# A nanobody against tRNA 2-thiouridine synthesizing protein A

Target, tRNA 2-thiouridine synthesizing protein A from Hyphomicrobiales: MTTTILDLSGLKCPLPALKTRKALGGIAPGDRLEVRCTDPLALIDIPHLVNEMGYRLENTGRDGERSVFLIEKPADPA

Starting nanobody, numbered sequentially along the chain: QVQLVESGGGLVQAGGSLRLSCAASGSLSSNAIMGWYRQAPGKQRELVAAIFGDGYVLYADSVKGRFTLSRDNAKNTVYLQMNSLKPEDTAVYYCNVISRRLYWGQGTQVTVSS

Structure prediction before any mutation:
């Protein structure tokens, strides 16, 4: 199990969701993506994307001004 | 599994106040984000306010200074105090929780008449 960090600080809608979707497609099943955002709209966009793709939102948090989302790609194909 | 129970909506004249509440049942992570979103007819759903696990509150620009979001951690309940209401605040207000999954409430109507 590998966790990839994707720092999207400073980017605004729609870029955080677009880049997260691309990154999730590029990780192996069972791996994780940690997404870091500063755009307040990411609070809507990232969880919505994770739910739409059938991925798992394992944790949510904050690091300073950054929202942090820990996302797991399912081990089995959706 | 998380269930959300919303209350406090209604009809109010412009300049008035309302207080919405949303109680989450079930187990939430300590870092769960709870918030309010709204959707007016013919428009997209938008963030109103969200409170992070550490207590930081993020507000939409359109409501800053008029709305206050707070949380009672013991009851997993958030309150949205809406002051100085305007007709453009008219919408269905939805509570949500971002924990291990995204959960939505059923929505509560807020109508602000001029």
């Amino acid at each position: 199990m590998t966790t990839t960090i994707l720092d999207l600080s400073g980017l605004k809608c729609p870029l955080p969701a677009l880049k997260t979707r691309k990154a999730l497609g590029g990780i192996a099943p069972g791996d994780r993506l940690e997404v870091r955002c500063t755009d307040p709209l990411a609070l809507i966009d990232i969880p919505h994307l994770v739910n739409e793709m059938g991925y798992r939102l394992e944790n949510t948090g904050r690091d300073g001004e950054r929202s942090v989302f820990l996302i797991e790609k399912p081990a089995d194909p959706a | 599994q998380v269930q959300l129970v919303e209350s406090g909506g209604g009809l109010v004249q412009a300049g008035g106040s309302l207080r919405l509440s949303c109680a989450a049942s079930g187990s939430l992570s300590s870092n769960a984000i709870m918030g309010w979103y709204r959707q007016a007819p013919g428009k997209q759903r938008e963030l109103v306010a969200a409170i992070f696990g550490d207590g930081y509150v993020l507000y939409a620009d359109s409501v800053k200074g008029r709305f206050t979001l707070s949380r009672d951690n013991a009851k997993n309940t958030v309150y949205l105090q809406m002051n100085s209401l305007k007709p453009e605040d008219t919408a269905v207000y939805y509570c949500n929780v971002i924990s291990r999954r995204l959960y939505w409430g059923q929505g509560t109507q807020v109508t602000v008449s001029s």

All structures and binding effects described here were computed, and none has been tested by experiment.

## S99H

The S99H mutant had about the same predicted affinity as the starting design. Ser99, in CDR3, only grazed the target's Leu57 and Thr60, and histidine made no persistent contact, so little seemed to depend on this side chain. The mutation was not kept.

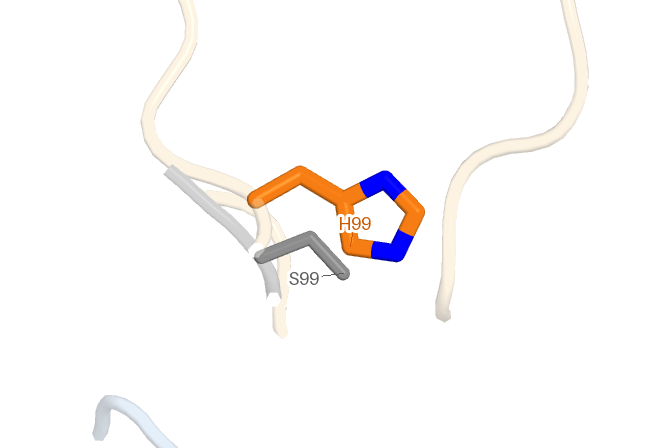
S99H, with no target residue near enough to draw; close-ups show old side chains in gray, new ones in orange and target residues in blue. Here and below, any dashes link polar atoms that lie close in one sampled model; the text goes by what most predictions agree on, which may be fewer bonds.

## D54T+S99T

D54T+S99T underperformed the starting design in silico. Threonine could not replace the salt bridge from CDR2's Asp54 to target Arg62, while Thr99 remained peripheral. Binder Phe52 gained contact with target Gly61, and binder Leu58 lost target Pro40. The missing charge pair was the likeliest cause, though it was not isolated.

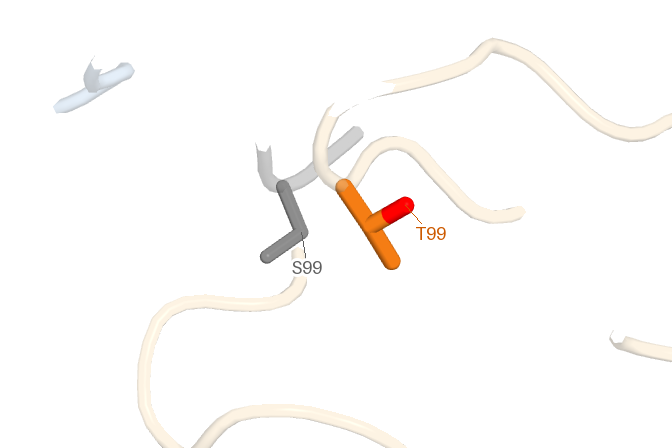
S99T, with no target residue close enough to appear.

## I33V+F52S

With I33V+F52S, predicted affinity was far lower, and no reliable binding mode emerged. Ile33 in CDR1 had rested on target Thr60, and Phe52 in CDR2 on target Leu43, Arg62 and Ser67. Valine removed just one carbon, whereas serine gave up an entire aromatic ring, making F52S the stronger suspect.

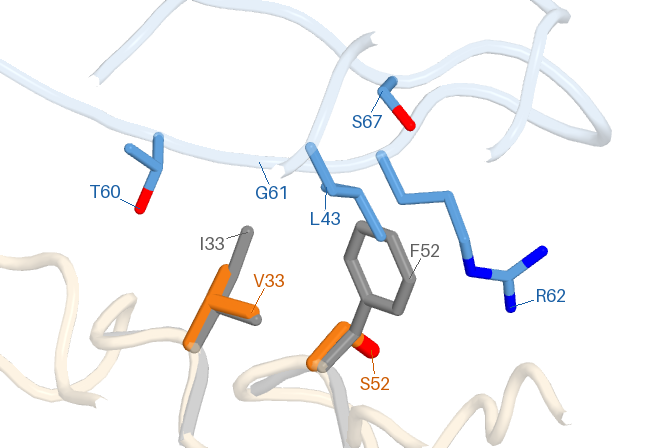
F52S and I33V, overlaid on the earlier pose, with target Leu43, Thr60, Gly61, Arg62 and Ser67.

## I33V+R100G

I33V+R100G outperformed the starting design in silico and became the current lead. Val33 preserved the packing on target Thr60, and binder Phe52 added target Gly61. In CDR3, Gly100 skimmed target Leu57 just as arginine had. Glycine may have eased the loop's conformation, but neither mutation could be credited alone.

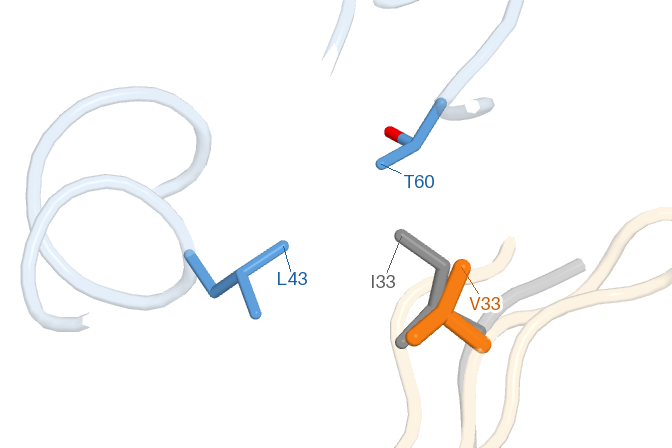
I33V beside target Leu43 and Thr60.

## V33I+I98V

V33I+I98V left predicted affinity essentially unchanged, and the current lead stood. Ile98 in CDR3 had spanned target Leu43, Pro47 and Thr60; the shorter valine reached only Pro47. Ile33 still lay against target Thr60, to which binder Asn31 gained a backbone hydrogen bond. Gains and losses may have offset each other.

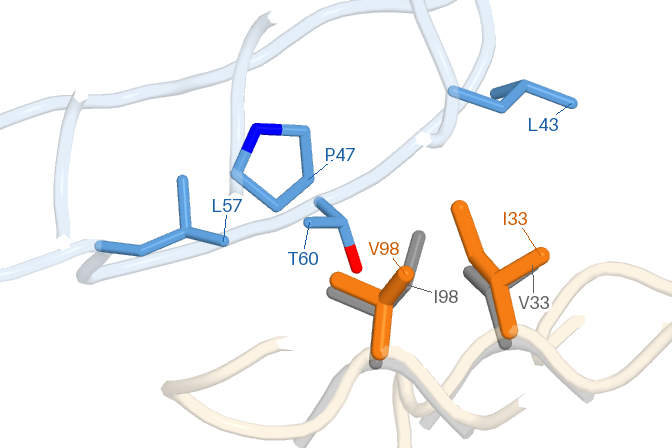
I98V and V33I among target Leu43, Pro47, Leu57 and Thr60.

## V33I+G100Y

Predicted affinity was lower for V33I+G100Y. Ile33 again touched target Thr60, and binder Asn31 regained its backbone hydrogen bond there. Tyr100 merely brushed target Arg56 and Leu57, adding bulk without firm packing. Since V33I had also appeared in a neutral mutant, suspicion fell on the tyrosine.

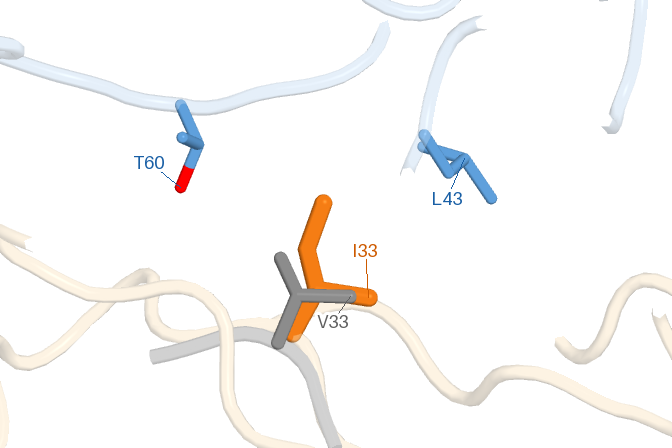
V33I next to target Leu43 and Thr60.

## Y56W

Y56W raised predicted affinity and was carried into the current lead. Tyr56 in CDR2 had packed on target Arg62; tryptophan kept that contact and extended to Glu65 in a target loop. Aromatic faces pair well with arginine, and the broader indole probably helped by covering more surface.

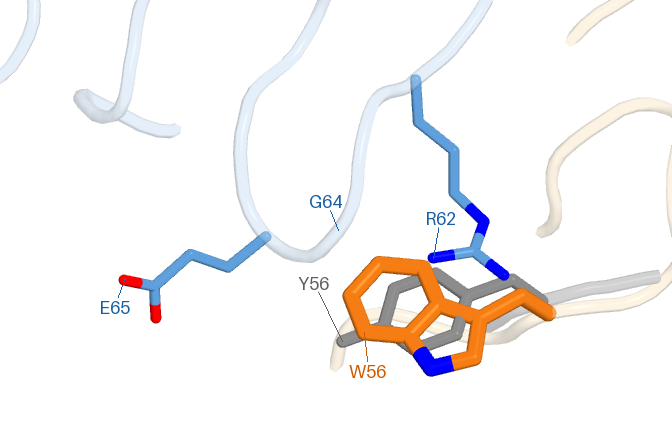
Y56W with target Arg62, Gly64 and Glu65.

## I98Y

The I98Y mutant underperformed by a wide margin in silico, with no dependable model of the complex. Ile98 had fitted between Leu43 and Pro47 of the target helix and Thr60 of a strand. A long, rigid phenol was probably too large for a space suited to a compact aliphatic group.

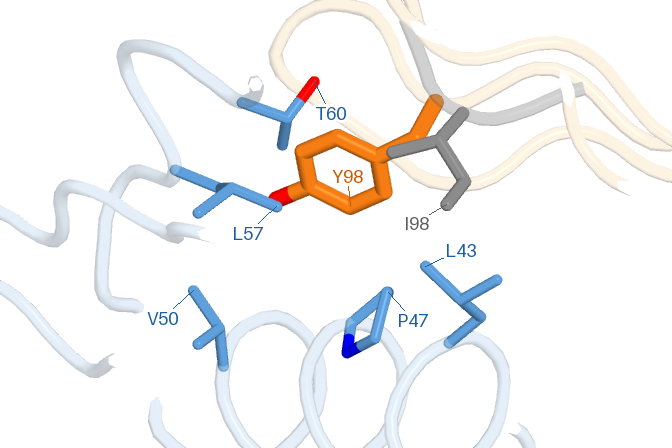
I98Y amid target Leu43, Pro47, Val50, Leu57 and Thr60.

## G100I+R101Y

G100I+R101Y gave lower predicted affinity than the current lead. Ile100 made only glancing contact with target Asn51, Arg56 and Leu57, and Tyr101, like the arginine before it, scarcely met Asn51. Binder Leu102 lost its packing on target Ile44, suggesting that the changes had disturbed CDR3.

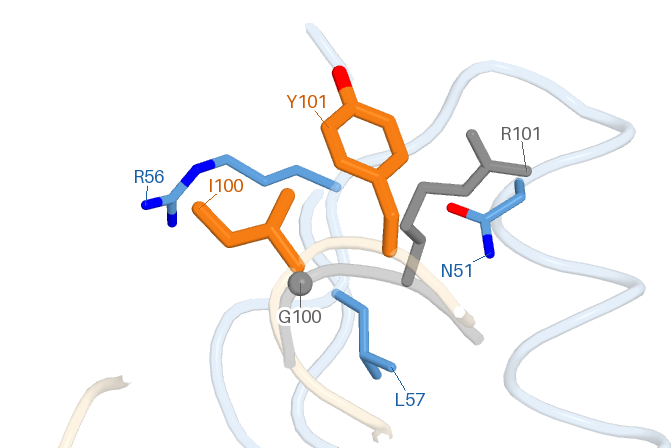
G100I and R101Y near target Asn51, Arg56 and Leu57.

## L58Y+L102N

Predicted affinity was much lower for L58Y+L102N, which could not be placed on the target with confidence. Leu58 in CDR2 had lightly touched target Pro40 and Leu43, while Leu102 had packed on target Ile44. Tyrosine may have crowded the first site, and polar asparagine was a poor match for the second.

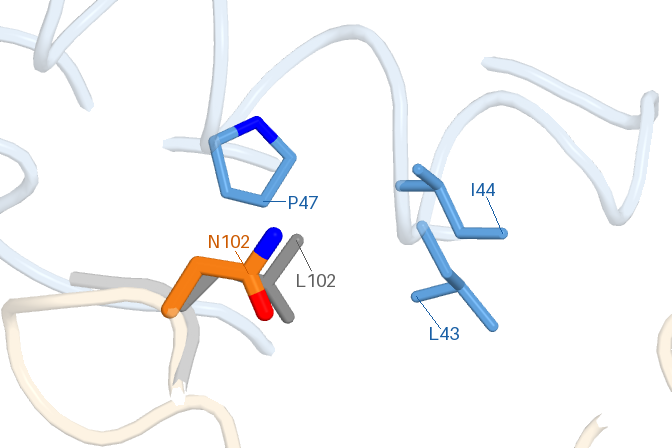
L102N, superimposed on the earlier pose, with target Leu43, Ile44 and Pro47.

## N31Y

N31Y underperformed in silico. In the current lead, Asn31 of CDR1 formed a hydrogen bond with Asn59 on a target strand. Tyrosine packed against the same residue but lost the bond, suggesting that a polar partner served better here than added surface.

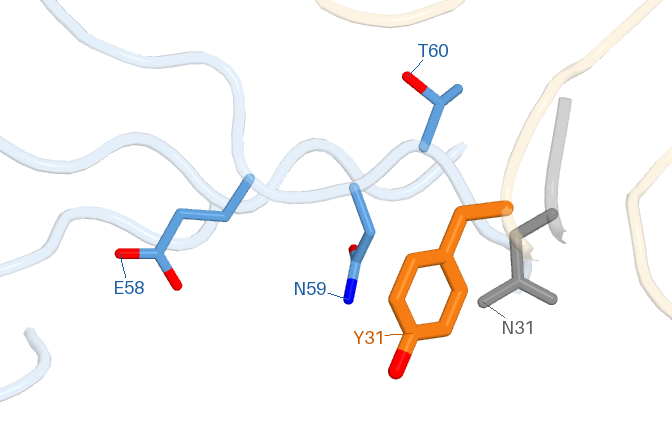
N31Y alongside target Glu58, Asn59 and Thr60.

## G100R+L102M

The G100R+L102M mutant also had lower predicted affinity. Met102 extended leucine's contact with target Ile44 to Pro47 and His48, but binder Ile98 lost target Thr60. The restored Arg100 only grazed target Leu57. Wider contact at one position may thus have come at the cost of fit at another.

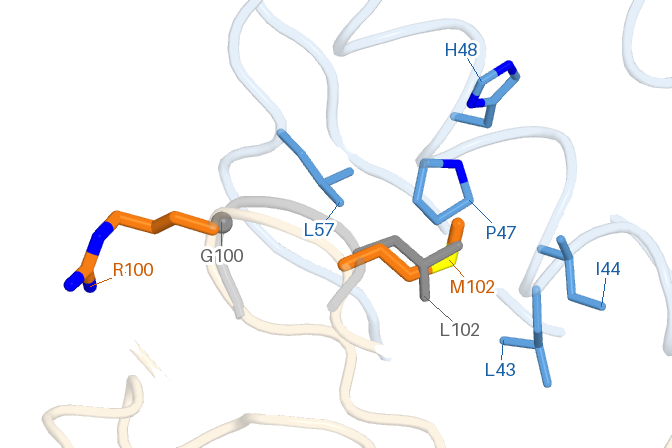
L102M and G100R with target Leu43, Ile44, Pro47, His48 and Leu57.

## M34R+R101K

M34R+R101K outperformed the current lead in silico and replaced it. Neither methionine nor arginine at CDR1 position 34 contacted the target consistently, and Lys101 touched target Asn51 as faintly as arginine had. The contacts did not explain the gain.

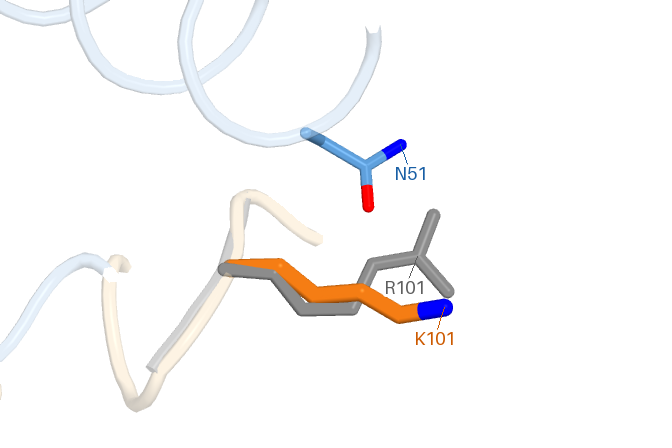
R101K near target Asn51.

## A50W+D54Y

For A50W+D54Y, predicted affinity was far lower, and no convincing complex was obtained. Ala50 in CDR2 had sat just within reach of target Leu43, perhaps leaving no room for tryptophan. Tyrosine also removed the charge with which Asp54 had paired with target Arg62. Either mutation could have been responsible.

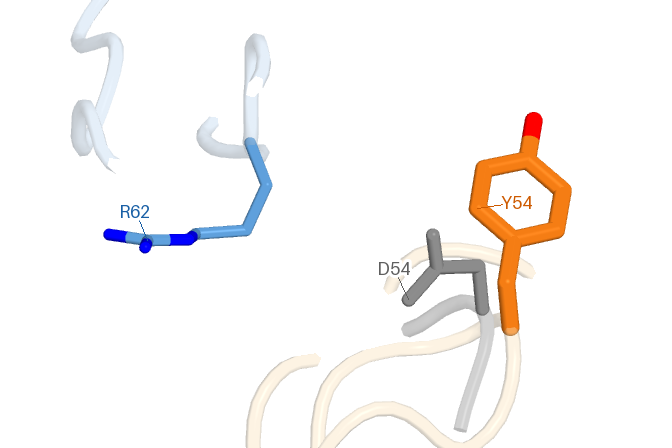
D54Y beside target Arg62.

## V33N+G100A

V33N+G100A underperformed heavily in silico. Asn33 still met target Thr60, and Ala100 stayed at the fringe of target Leu57, but binder Leu102 shifted from target Ile44 to Pro47 and His48. Burying a polar amide where valine had been may have been costly, as may restricting the loop at position 100.

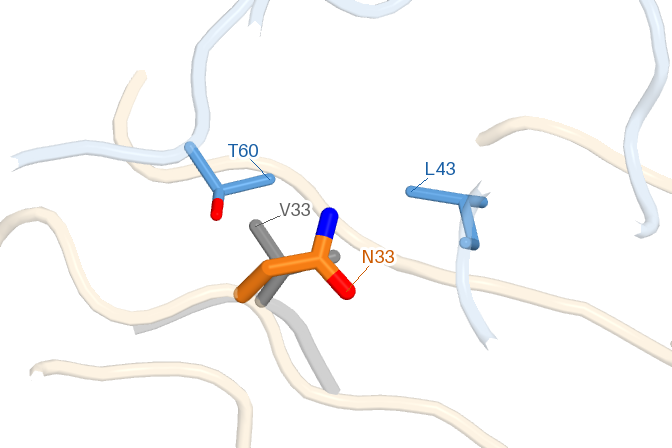
V33N with target Leu43 and Thr60.

## F52A

F52A alone made predicted affinity far lower and left the binding mode uncertain. The binder's phenyl ring had bridged target Leu43 on the helix and Gly61 and Arg62 on a strand. A methyl group could not span that distance, which supported the earlier suspicion about F52S.

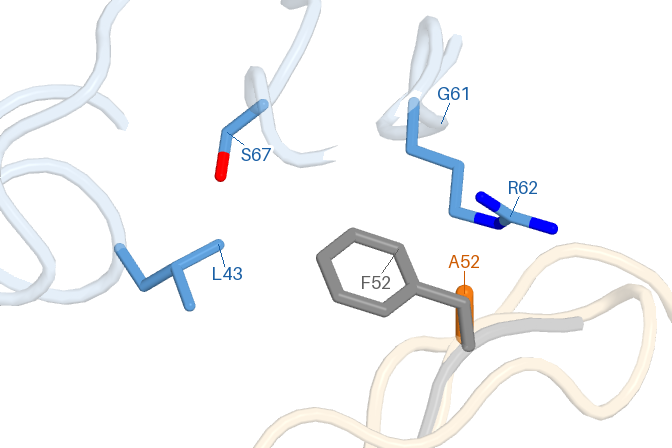
F52A, placed on the earlier pose, with target Leu43, Gly61, Arg62 and Ser67.

## F52L+I98M

The F52L+I98M mutant fell far below the current lead in silico and had no trustworthy pose. Both replaced residues had packed on target Leu43, Phe52 also reaching Gly61 and Arg62, and Ile98 reaching Pro47 and Thr60. Both replacements were hydrophobic, so shape probably mattered too: leucine lacks the flat ring, and methionine the rigid branch.

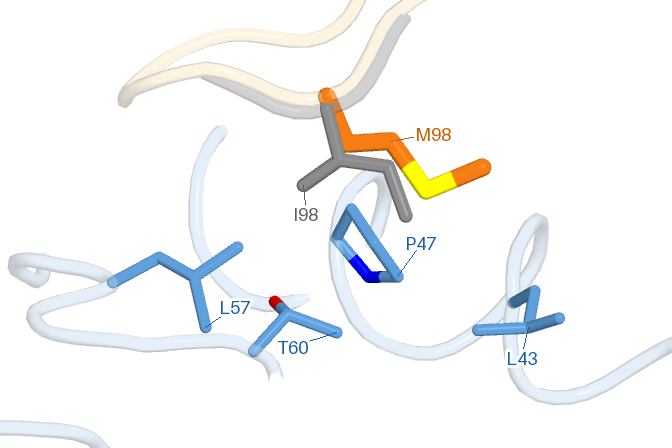
I98M, overlaid on the earlier pose, with target Leu43, Pro47, Leu57 and Thr60.

## I98S+L102I

I98S+L102I yielded much lower predicted affinity and no credible complex. Serine removed most of the nonpolar surface that Ile98 had offered target Leu43, Pro47 and Thr60, while isoleucine moved the branch point of the residue facing target Ile44. The serine seemed the greater disruption, although the two were not separated.

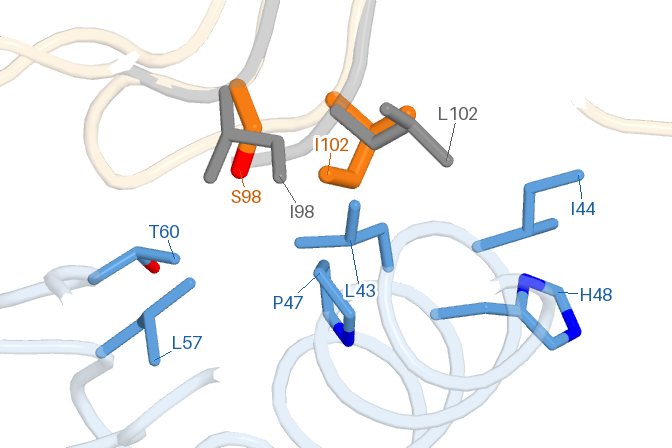
I98S and L102I, mapped onto the earlier pose, with target Leu43, Ile44, Pro47, His48, Leu57 and Thr60.

## The resulting nanobody

The best design carried I33V+M34R+Y56W+R100G+R101K. Its predicted affinity was far higher than that of the starting nanobody, and its interface was modeled with confidence.

Final sequence: QVQLVESGGGLVQAGGSLRLSCAASGSLSSNAVRGWYRQAPGKQRELVAAIFGDGWVLYADSVKGRFTLSRDNAKNTVYLQMNSLKPEDTAVYYCNVISGKLYWGQGTQVTVSS

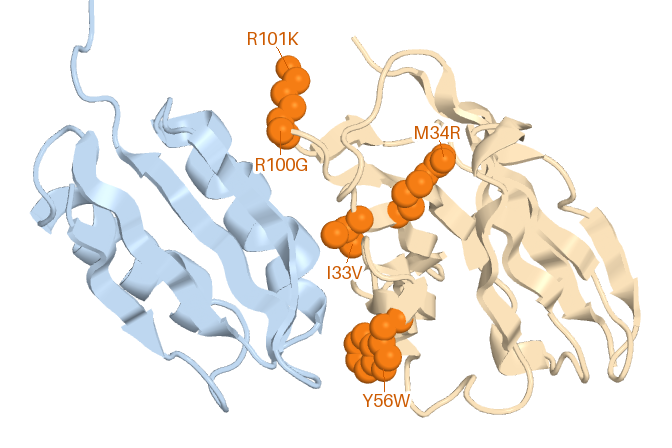
The final complex, with the target in pale blue, the binder in pale orange and side chains that differ from the start as orange spheres.

## What the predictions favored

The predictions favored closely fitted hydrophobic groups around the target's Leu43. Binder position 52 called for an aromatic ring reaching across to target Gly61 and Arg62, and position 98 for a compact branched residue against target Pro47, with valine or isoleucine nearby at 33 on target Thr60. Binder Leu102 and framework Tyr37 and Trp104 covered target Ile44, while framework Leu47 met target Pro40.

Around this core, the models preferred binder Asp54 paired with target Arg62, a broad Trp56 over target Arg62 and Glu65, and a hydrogen bond from binder Asn31 to target Asn59. Glycine suited position 100, although the evidence came only from double mutants.

The clearest changes to avoid in the binder were removing the ring at 52 and placing tyrosine at 98 or 31. Paired mutations also argued, less directly, against losing the acid at 54, putting polar residues at 33, 98 or 102, and adding bulk at 50, 58 or 100.